Tuning a minibinder against acyl-CoA thioesterase

The target is an acyl-CoA thioesterase, or possibly one domain of it: MLNDPRFTAEVELTIPFHDVDMMGVAWHGNYFRYFEIAREALLNQFDYGYRQMKASGYLWPVVDTRVKYRNALTFEQRIRVRARLEEYENRLRIGYEIFDAQTGKRATTGYTIQVAVEEKSREMCFVSPDILFERMGVTP

The starting design is a 64-residue minibinder: SRRKSEREQIEDQAEFLAEIIEARRAAAAGPVVDDDGDDIIIEGVPIEMLRAFIRQLRRRAREL

Folding the sequences together gives this model.
């Protein structure tokens, strides 16, 4: 359904020294940050990244995130992080894959789910705000 | 196409959040591993915040 290339983004990263433990293996908390970088790239493709979200008067807390580890990421490894928008009508679901940039092997999968919260009222939206649909170019 | 009522959408969202709470409680009982033996980490906003959202949604549904 969401097959438009505007709703998939990919970024390349190199695992830095400060992301790894003494074994050279990335600590799992950093995986959420890799997802976030790819998510920002994705959202910017339709002009609804972090700055636009704040300007729109909505907060977008992550209510659910899951990371499935298959292979460890290590110091100086080049990775590609792919983010794909999967749901948008009542919640913002984004799926992720992390690949080794040299071998193409998929090391990680996961997803995040965000919901919109009106900043002023602090009320959660049960349907995503119209500004999201407008920026995506989808019709009600 | 069929439109869901505002009440139906609110109730669906509340149920969705309740399922997230259940998954987080299950994960707190022990490591979550899929059928292939891969480790799965489950995180998000505090459960208390999810409960607050559910109460807010259910209150709004009652007002409809």
């Amino acid at each position: 359904m969401l097959n438009d290339p505007r709703f998939t983004a990919e970024v390349e990263l190199t695992i830095p020294f400060h992301d790894v433990d003494m074994m050279g293996v990335a600590w799992h908390g950093n995986y959420f940050r890799y997802f976030e970088i790819a998510r920002e790239a994705l959202l910017n493709q339709f002009d609804y990244g972090y700055r636009q979200m704040k300007a729109s008067g909505y907060l977008w807390p992550v209510v659910d995130t899951r990371v499935k580890y298959r292979n460890a990421l290590t110091f100086e490894q080049r990775i590609r992080v792919r983010a794909r928008l999967e749901e948008y009508e009542n919640r913002l679901r984004i799926g992720y894959e992390i690949f080794d940039a040299q071998t193409g092997k998929r090391a990680t999968t996961g997803y995040t789910i965000q919901v919109a919260v009106e900043e002023k009222s602090r009320e959660m939206c049960f349907v995503s705000p119209d500004i999201l649909f407008e920026r995506m170019g989808v019709t009600p | 196409s069929r439109r869901k009522s505002e009440r139906e959408q609110i109730e669906d969202q509340a149920e969705f959040l309740a399922e997230i709470i259940e998954a987080r409680r299950a994960a707190a009982a022990g490591p979550v591993v899929d059928d292939d033996g891969d480790d799965i980490i489950i995180e998000g906003v505090p459960i208390e915040m999810l409960r607050a959202f559910i109460r807010q949604l259910r209150r709004r549904a009652r007002e409809l």

The site centers on a target strand running from Val63 to Tyr69, with His28 and Phe32 on a nearby helix and a loop region that includes Asn90, Met124 and Phe126. The binder pairs a short strand with the target's, brings an acidic loop up to target Lys68 and Arg70, and lays two helices over Val63, Met124 and Phe126. All structures and binding effects here come from computer modelling, with nothing measured. Substitutions are always in the binder, and each mutant is compared with the baseline, the best design so far.

The first mutant combines Glu6Ala and Ile41Leu. Glu6, in the first helix, rests against target Phe126, while Ile41, in the strand, touches target Phe32 and Tyr69 and makes a backbone hydrogen bond to Val67. The pair is predicted to stabilize the complex and becomes the baseline. Ala6 still touches Phe126, and Leu41 keeps the old contacts and adds target His28, although binder Ile40 loses touch with Lys68. Leucine may fit this aromatic cluster better, or shedding a charge beside Phe126 may help, but the two effects cannot be separated.

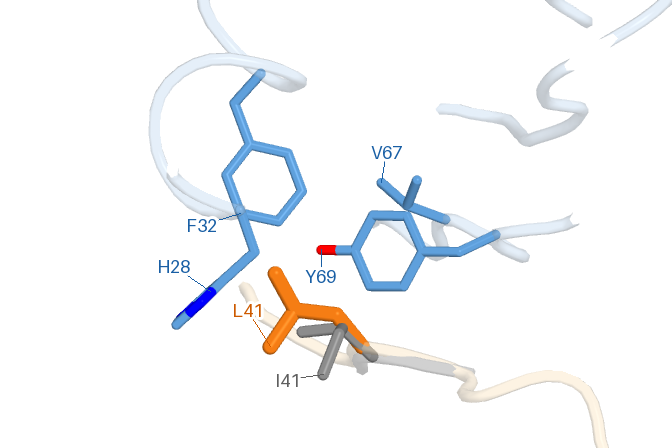
Ile41Leu beside target His28, Phe32, Val67 and Tyr69, with the old side chain in gray, the new one in orange and target residues in blue. These views use one predicted model apiece and draw its polar contacts as dashes; some don't hold up in repeat predictions, and the text doesn't count them.

Ile20Arg changes a first-helix residue that lies against target Val63 and Asp64. It is predicted to be severely damaging, and the baseline stays. The model can no longer place the binder reliably. Arginine might look like a partner for Asp64, but burying its charge against Val63 probably costs more than any salt bridge could repay.

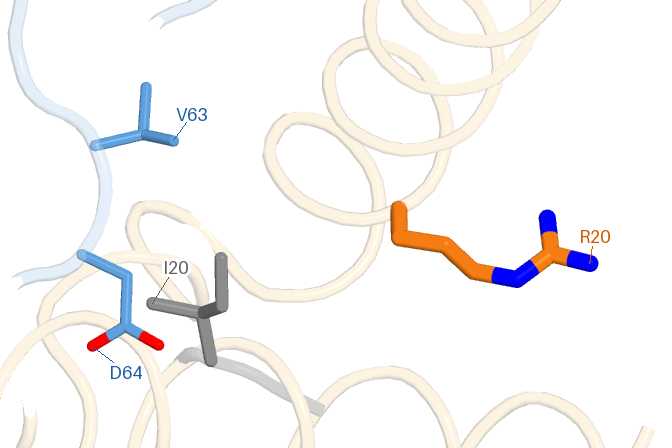
Ile20Arg overlaid on the earlier pose, near target Val63 and Asp64.

Glu43Gly removes a side chain in the binder's strand that touches target Phe32, at a residue whose backbone bonds to Thr65. This mutant is expected to be a far weaker binder and is dropped. No dependable binding arrangement emerges. Glycine offers Phe32 no side chain and tends to loosen strands, either of which could make the pairing more fragile.

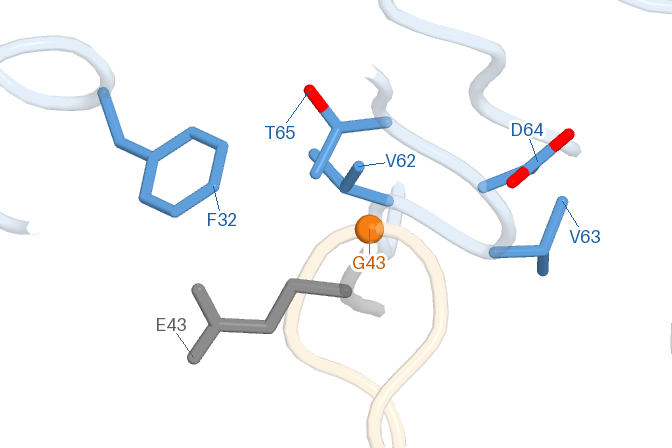
Glu43Gly superimposed on the earlier pose, with target Phe32 and Val62 through Thr65.

Asp39Glu lengthens a loop residue just before the strand, which touches target Tyr69 and shares a backbone hydrogen bond with it. The substitution is predicted to boost binding and is carried forward. Yet Glu39 only grazes Val67, Lys68 and Tyr69, so the contacts do not explain the gain. Glutamate might simply suit the approach to a strand better than aspartate does.

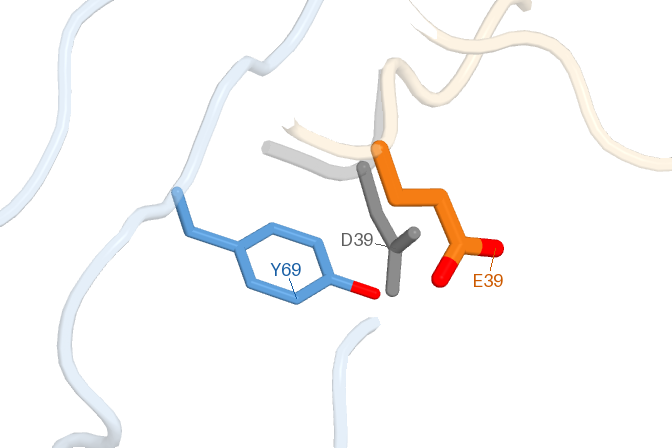
Asp39Glu next to target Tyr69.

Asp38Asn neutralizes a loop residue that sits against target Lys68 and Arg70 and forms a salt bridge with the latter. It is predicted to be tolerated, with no gain, so Asp38 stays. Asn38 touches both residues, but the salt bridge disappears, as does the one from binder Asp36 to Arg70. These ion pairs seem to contribute little, perhaps because water competes well for such charges.

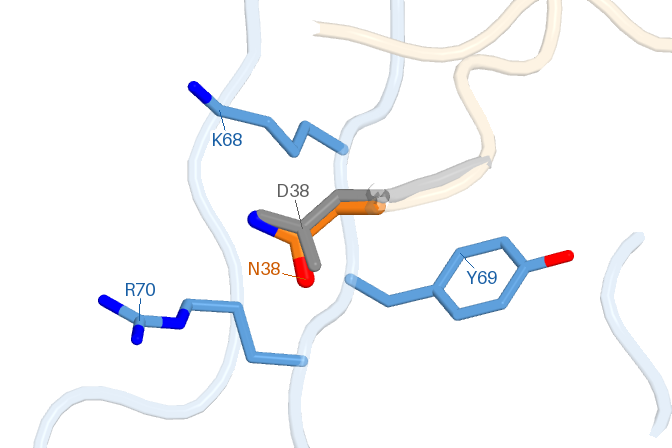
Asp38Asn with target Lys68, Tyr69 and Arg70.

In the second helix, Arg60Lys replaces a residue that leans on target Phe126. Predicted binding is about the same, and the baseline is kept. Lys60 still reaches Phe126 and gains a salt bridge to target Glu123, while binder Asp36 loses its bridge to Arg70. Either long, basic side chain can apparently lie against the ring.

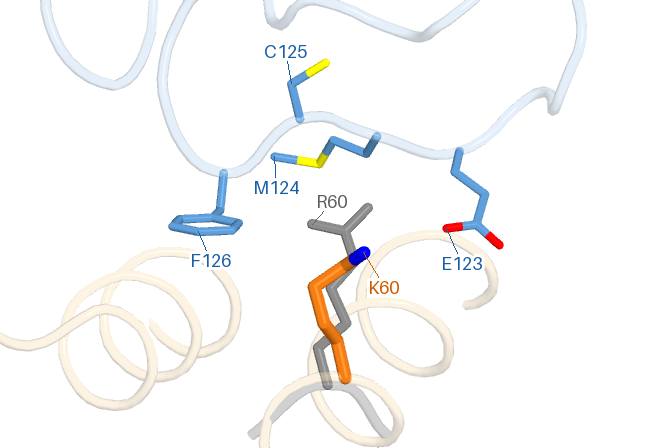
Arg60Lys alongside target Glu123, Met124, Cys125 and Phe126.

Phe16Leu shrinks a first-helix side chain that contacts target Arg91 and Ile113. The change is predicted to be advantageous, and this mutant becomes the baseline. Leu16 keeps Arg91 but no longer reaches Ile113, so extra contact at this position is not the explanation. A smaller residue that favors helices may let the first helix settle more comfortably.

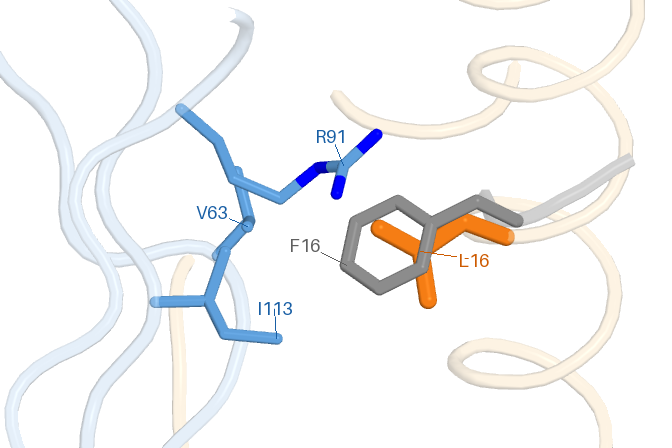
Phe16Leu among target Val63, Arg91 and Ile113.

Ala29Arg alters a first-helix position with no lasting target contact. It is predicted to leave binding essentially unchanged and is not adopted. Arg29 finds no partner on the target either, and its charge presumably stays in solvent.

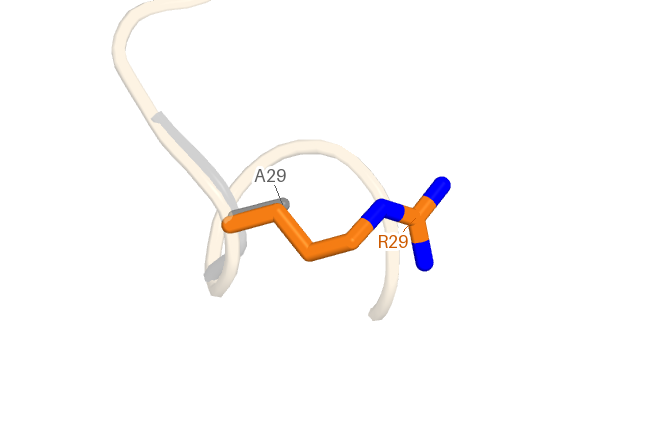
Ala29Arg, with no target residue close enough to draw.

The next mutant pairs Ala18Glu with Glu43Gly. Ala18, in the first helix, makes no steady target contact, and Glu43 still has its contacts with target Phe32 and Thr65. The combination is predicted to be tolerated, though the baseline does not change. Gly43 keeps the backbone bond but loses Phe32, and binder Leu41 loses Tyr69. Glu18 stays clear of the target, while binder Arg24 gains a hydrogen bond to the backbone of target Val63 and binder Phe53 now touches that valine. These contacts may compensate, but the baseline has also changed since glycine was first tried, so Glu18 cannot be credited with a rescue.

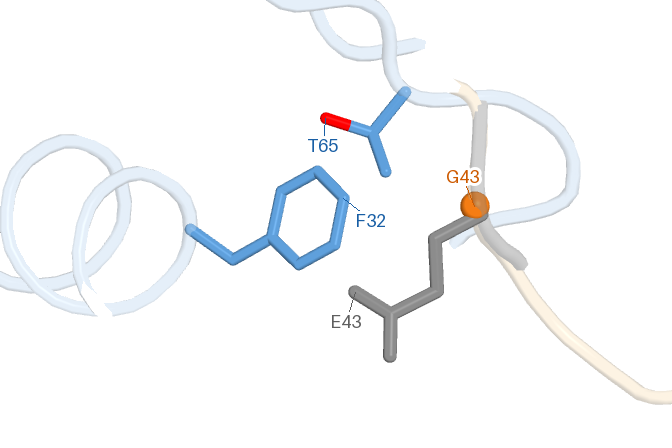
Glu43Gly in the Ala18Glu double mutant, beside target Phe32 and Thr65.

Leu41Phe puts a ring where leucine touches target His28, Phe32, Val67 and Tyr69. The mutant is expected to bind about as well, and leucine is retained. Phe41 holds on to His28, Tyr69 and the backbone bond to Val67, but no longer nestles against Phe32 or Val67, while binder Ile40 regains Lys68. The cluster seems to accept more than one hydrophobic shape, with no reward for extra bulk.

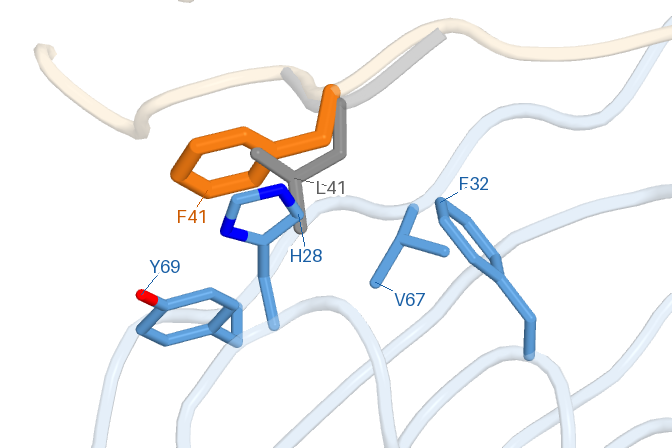
Leu41Phe against target His28, Phe32, Val67 and Tyr69.

Gln9Thr and Gln13Ile come together in the first helix. Both glutamines touch target Phe126 and hydrogen-bond to Asn90, Gln13 through the target's backbone. Gln13 also bonds to Arg91 and contacts Met124. The pair is predicted to destabilize the complex greatly and is discarded. Thr9 has no steady contact, Ile13 merely brushes Met124, and binder Gln56 loses a hydrogen bond to the backbone of target Arg122. Both replacements are beta-branched and shorter than glutamine, so they may fail to reach the target and may also disturb the helix. This mutant cannot apportion the blame.

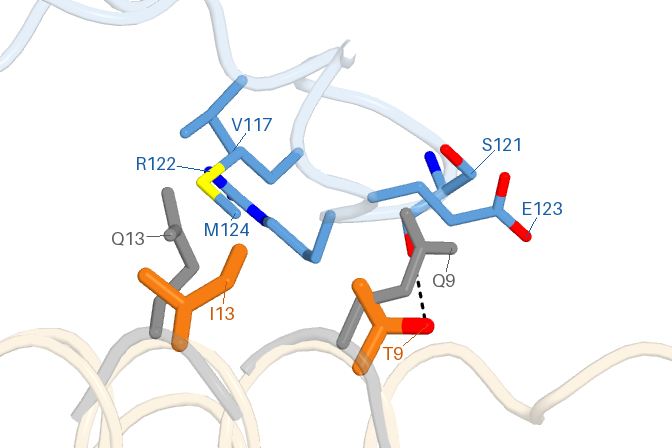
Gln13Ile and Gln9Thr, with the old binder laid onto the new pose near target Val117 and Ser121 through Met124.

Ile21Val is then combined with Glu43Gly. Ile21, in the first helix, has no regular target contact, whereas Glu43 meets target Phe32 and Thr65. This is predicted to diminish binding sharply, so the baseline stands. Val21 remains off the target, and Gly43 again keeps only its backbone bond. Farther away, binder Ala6 and Gln13 lose Phe126, and Gln9 loses its bond to Asn90. Valine could weaken the binder's own packing, but it is not tested alone. Across its three appearances, Gly43 looks like a liability that only some sequence contexts absorb.

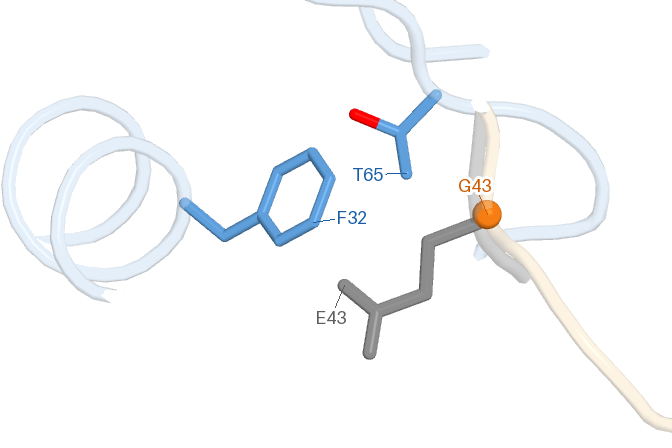
Glu43Gly in the Ile21Val double mutant, with target Phe32 and Thr65.

Gln9Leu changes just one of the glutamines, the one that bonds to target Asn90 and touches Phe126. Its predicted effect is neutral, and Gln9 stays. Leu9 gives up the hydrogen bond but still lies on Phe126. That bond therefore seems dispensable, at least when the side chain suits a helix and can reach the ring.

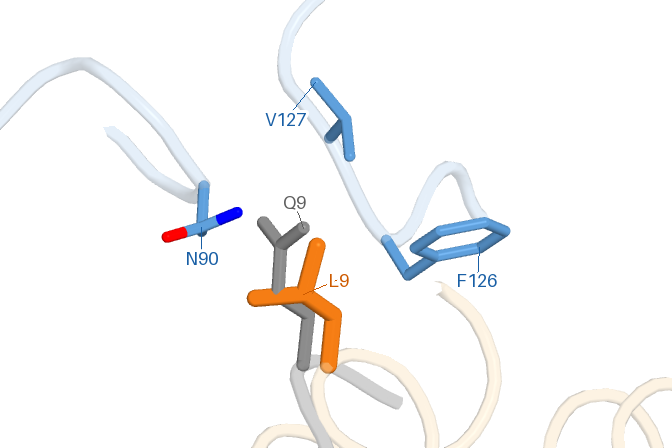
Gln9Leu near target Asn90, Phe126 and Val127.

Asp34Glu adds one methylene to a loop residue that touches target Lys68 and forms a salt bridge with it. The substitution is predicted to be highly damaging and is rejected. The model finds no convincing placement for the binder, leaving no contacts to interpret. Since the charge is unchanged, aspartate's short reach or its influence on the loop's shape may be what matters.

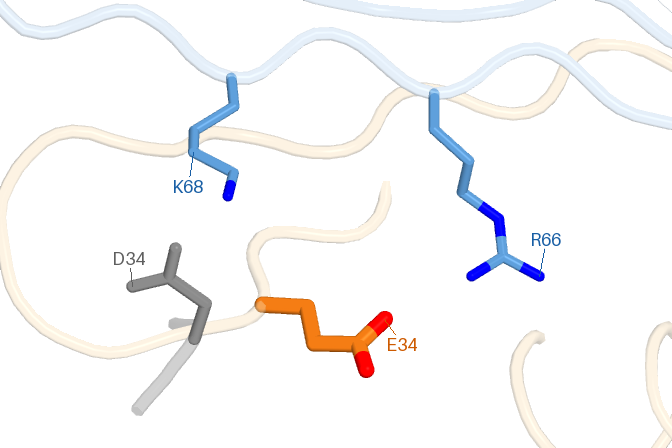
Asp34Glu overlaid on the earlier pose, near target Arg66 and Lys68.

Gln13Tyr replaces the glutamine that bonds to target Arg91 and the Asn90 backbone while touching Met124 and Phe126. The mutant is expected to be a weaker binder and is set aside. Tyr13 keeps the bond to Asn90 and touches all four residues, but loses the bond to Arg91. The second helix gains contacts with target Val63, Val115 and Phe126, while in the first, Ala6 loses Phe126, Gln9 its bond to Asn90, and Leu17 Val63. The ring probably shifts the helices, at a spot better served by a slim polar side chain.

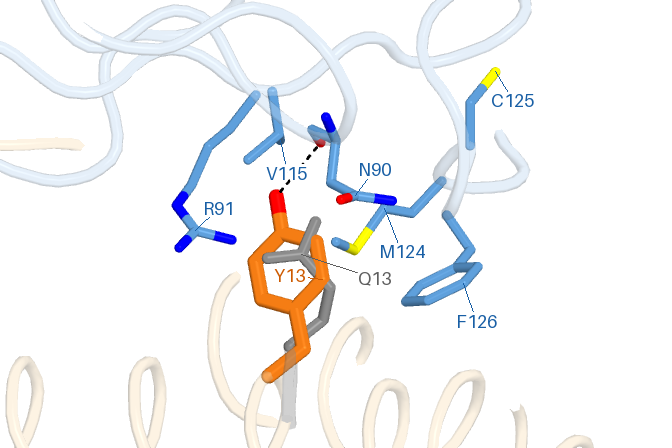
Gln13Tyr surrounded by target Asn90, Arg91, Val115, Met124, Cys125 and Phe126.

Lys4Arg and Val33Ile affect two loop positions, neither in steady contact with the target. Together they are predicted to make no real difference, and neither is kept. Arg4 gains a hydrogen bond to target Asn90, while Ile33 stays clear. A bond from near the chain's mobile end may be worth little.

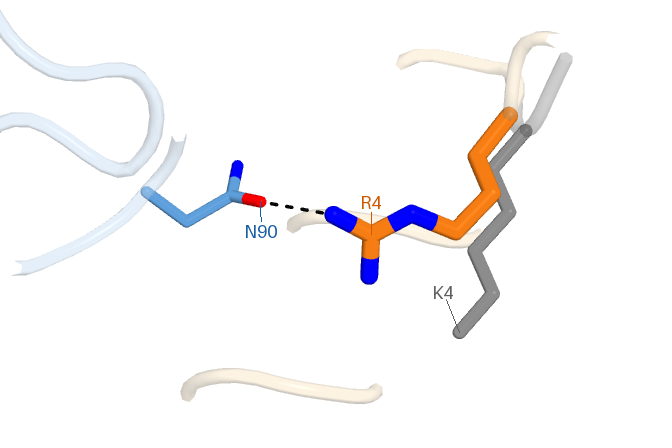
Lys4Arg beside target Asn90.

Val45Met lengthens a residue just past the strand, which touches target Pro61 and Val63 and makes a backbone bond to Val62. It is predicted to be tolerated without improving on the baseline, so valine remains. Met45 preserves all those contacts, though binder Ile20 loses Val63. The longer chain may simply take over some of the same hydrophobic surface.

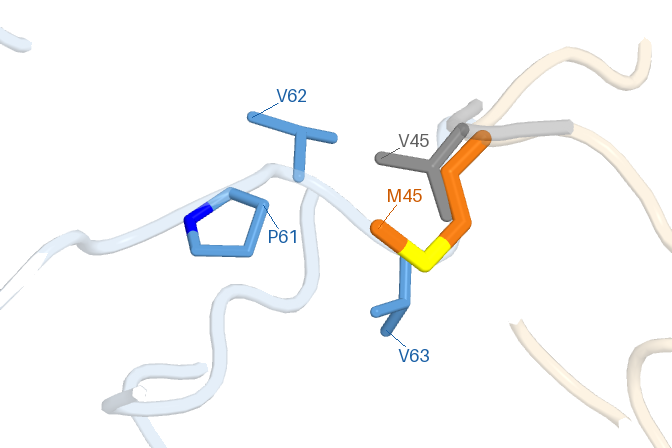
Val45Met next to target Pro61, Val62 and Val63.

The best design overall carries Glu6Ala, Phe16Leu, Asp39Glu and Ile41Leu. It has a confidently modelled interface and is expected to be a much stronger binder than the start.

Its sequence is: SRRKSAREQIEDQAELLAEIIEARRAAAAGPVVDDDGDEILIEGVPIEMLRAFIRQLRRRAREL

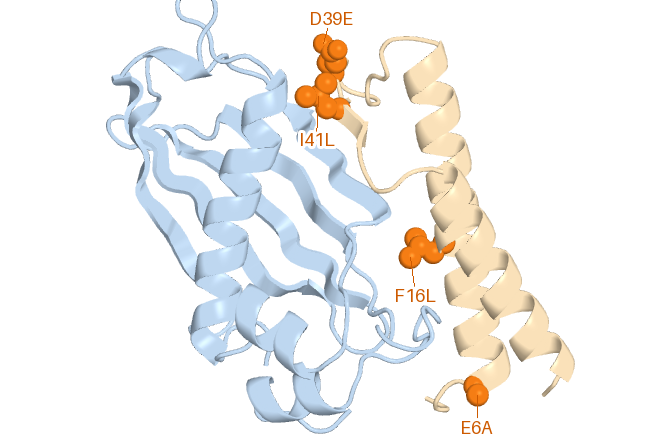
The final complex, with the target in pale blue, the binder in pale orange and side chains that differ from the start as orange spheres.

For this target, the predictions favor a binder that pairs its backbone with target Val62, Thr65 and Val67 and covers the nearby nonpolar surface. Binder position 41 takes leucine or phenylalanine against target His28 and Tyr69, position 45 takes valine or methionine, and Ile20 provides a hydrophobic partner for target Val63. Leucine is preferred to phenylalanine at 16. Near target Asn90, Arg91 and Phe126, the predictions favor glutamine at binder position 13 and either glutamine or leucine at 9. Binder Leu17, Phe53 and Leu57 cover target Met124, although they are never varied.

In the acidic loop, the modelled preference is for aspartate at 34, facing target Lys68, and glutamate at 39, while the salt bridges to target Arg70 appear optional. The choices to avoid are arginine at 20, glutamate at 34, tyrosine at 13, the Thr9 and Ile13 combination and, in most contexts tried, glycine at 43. Extra bulk and new peripheral polar contacts bring no predicted gain here.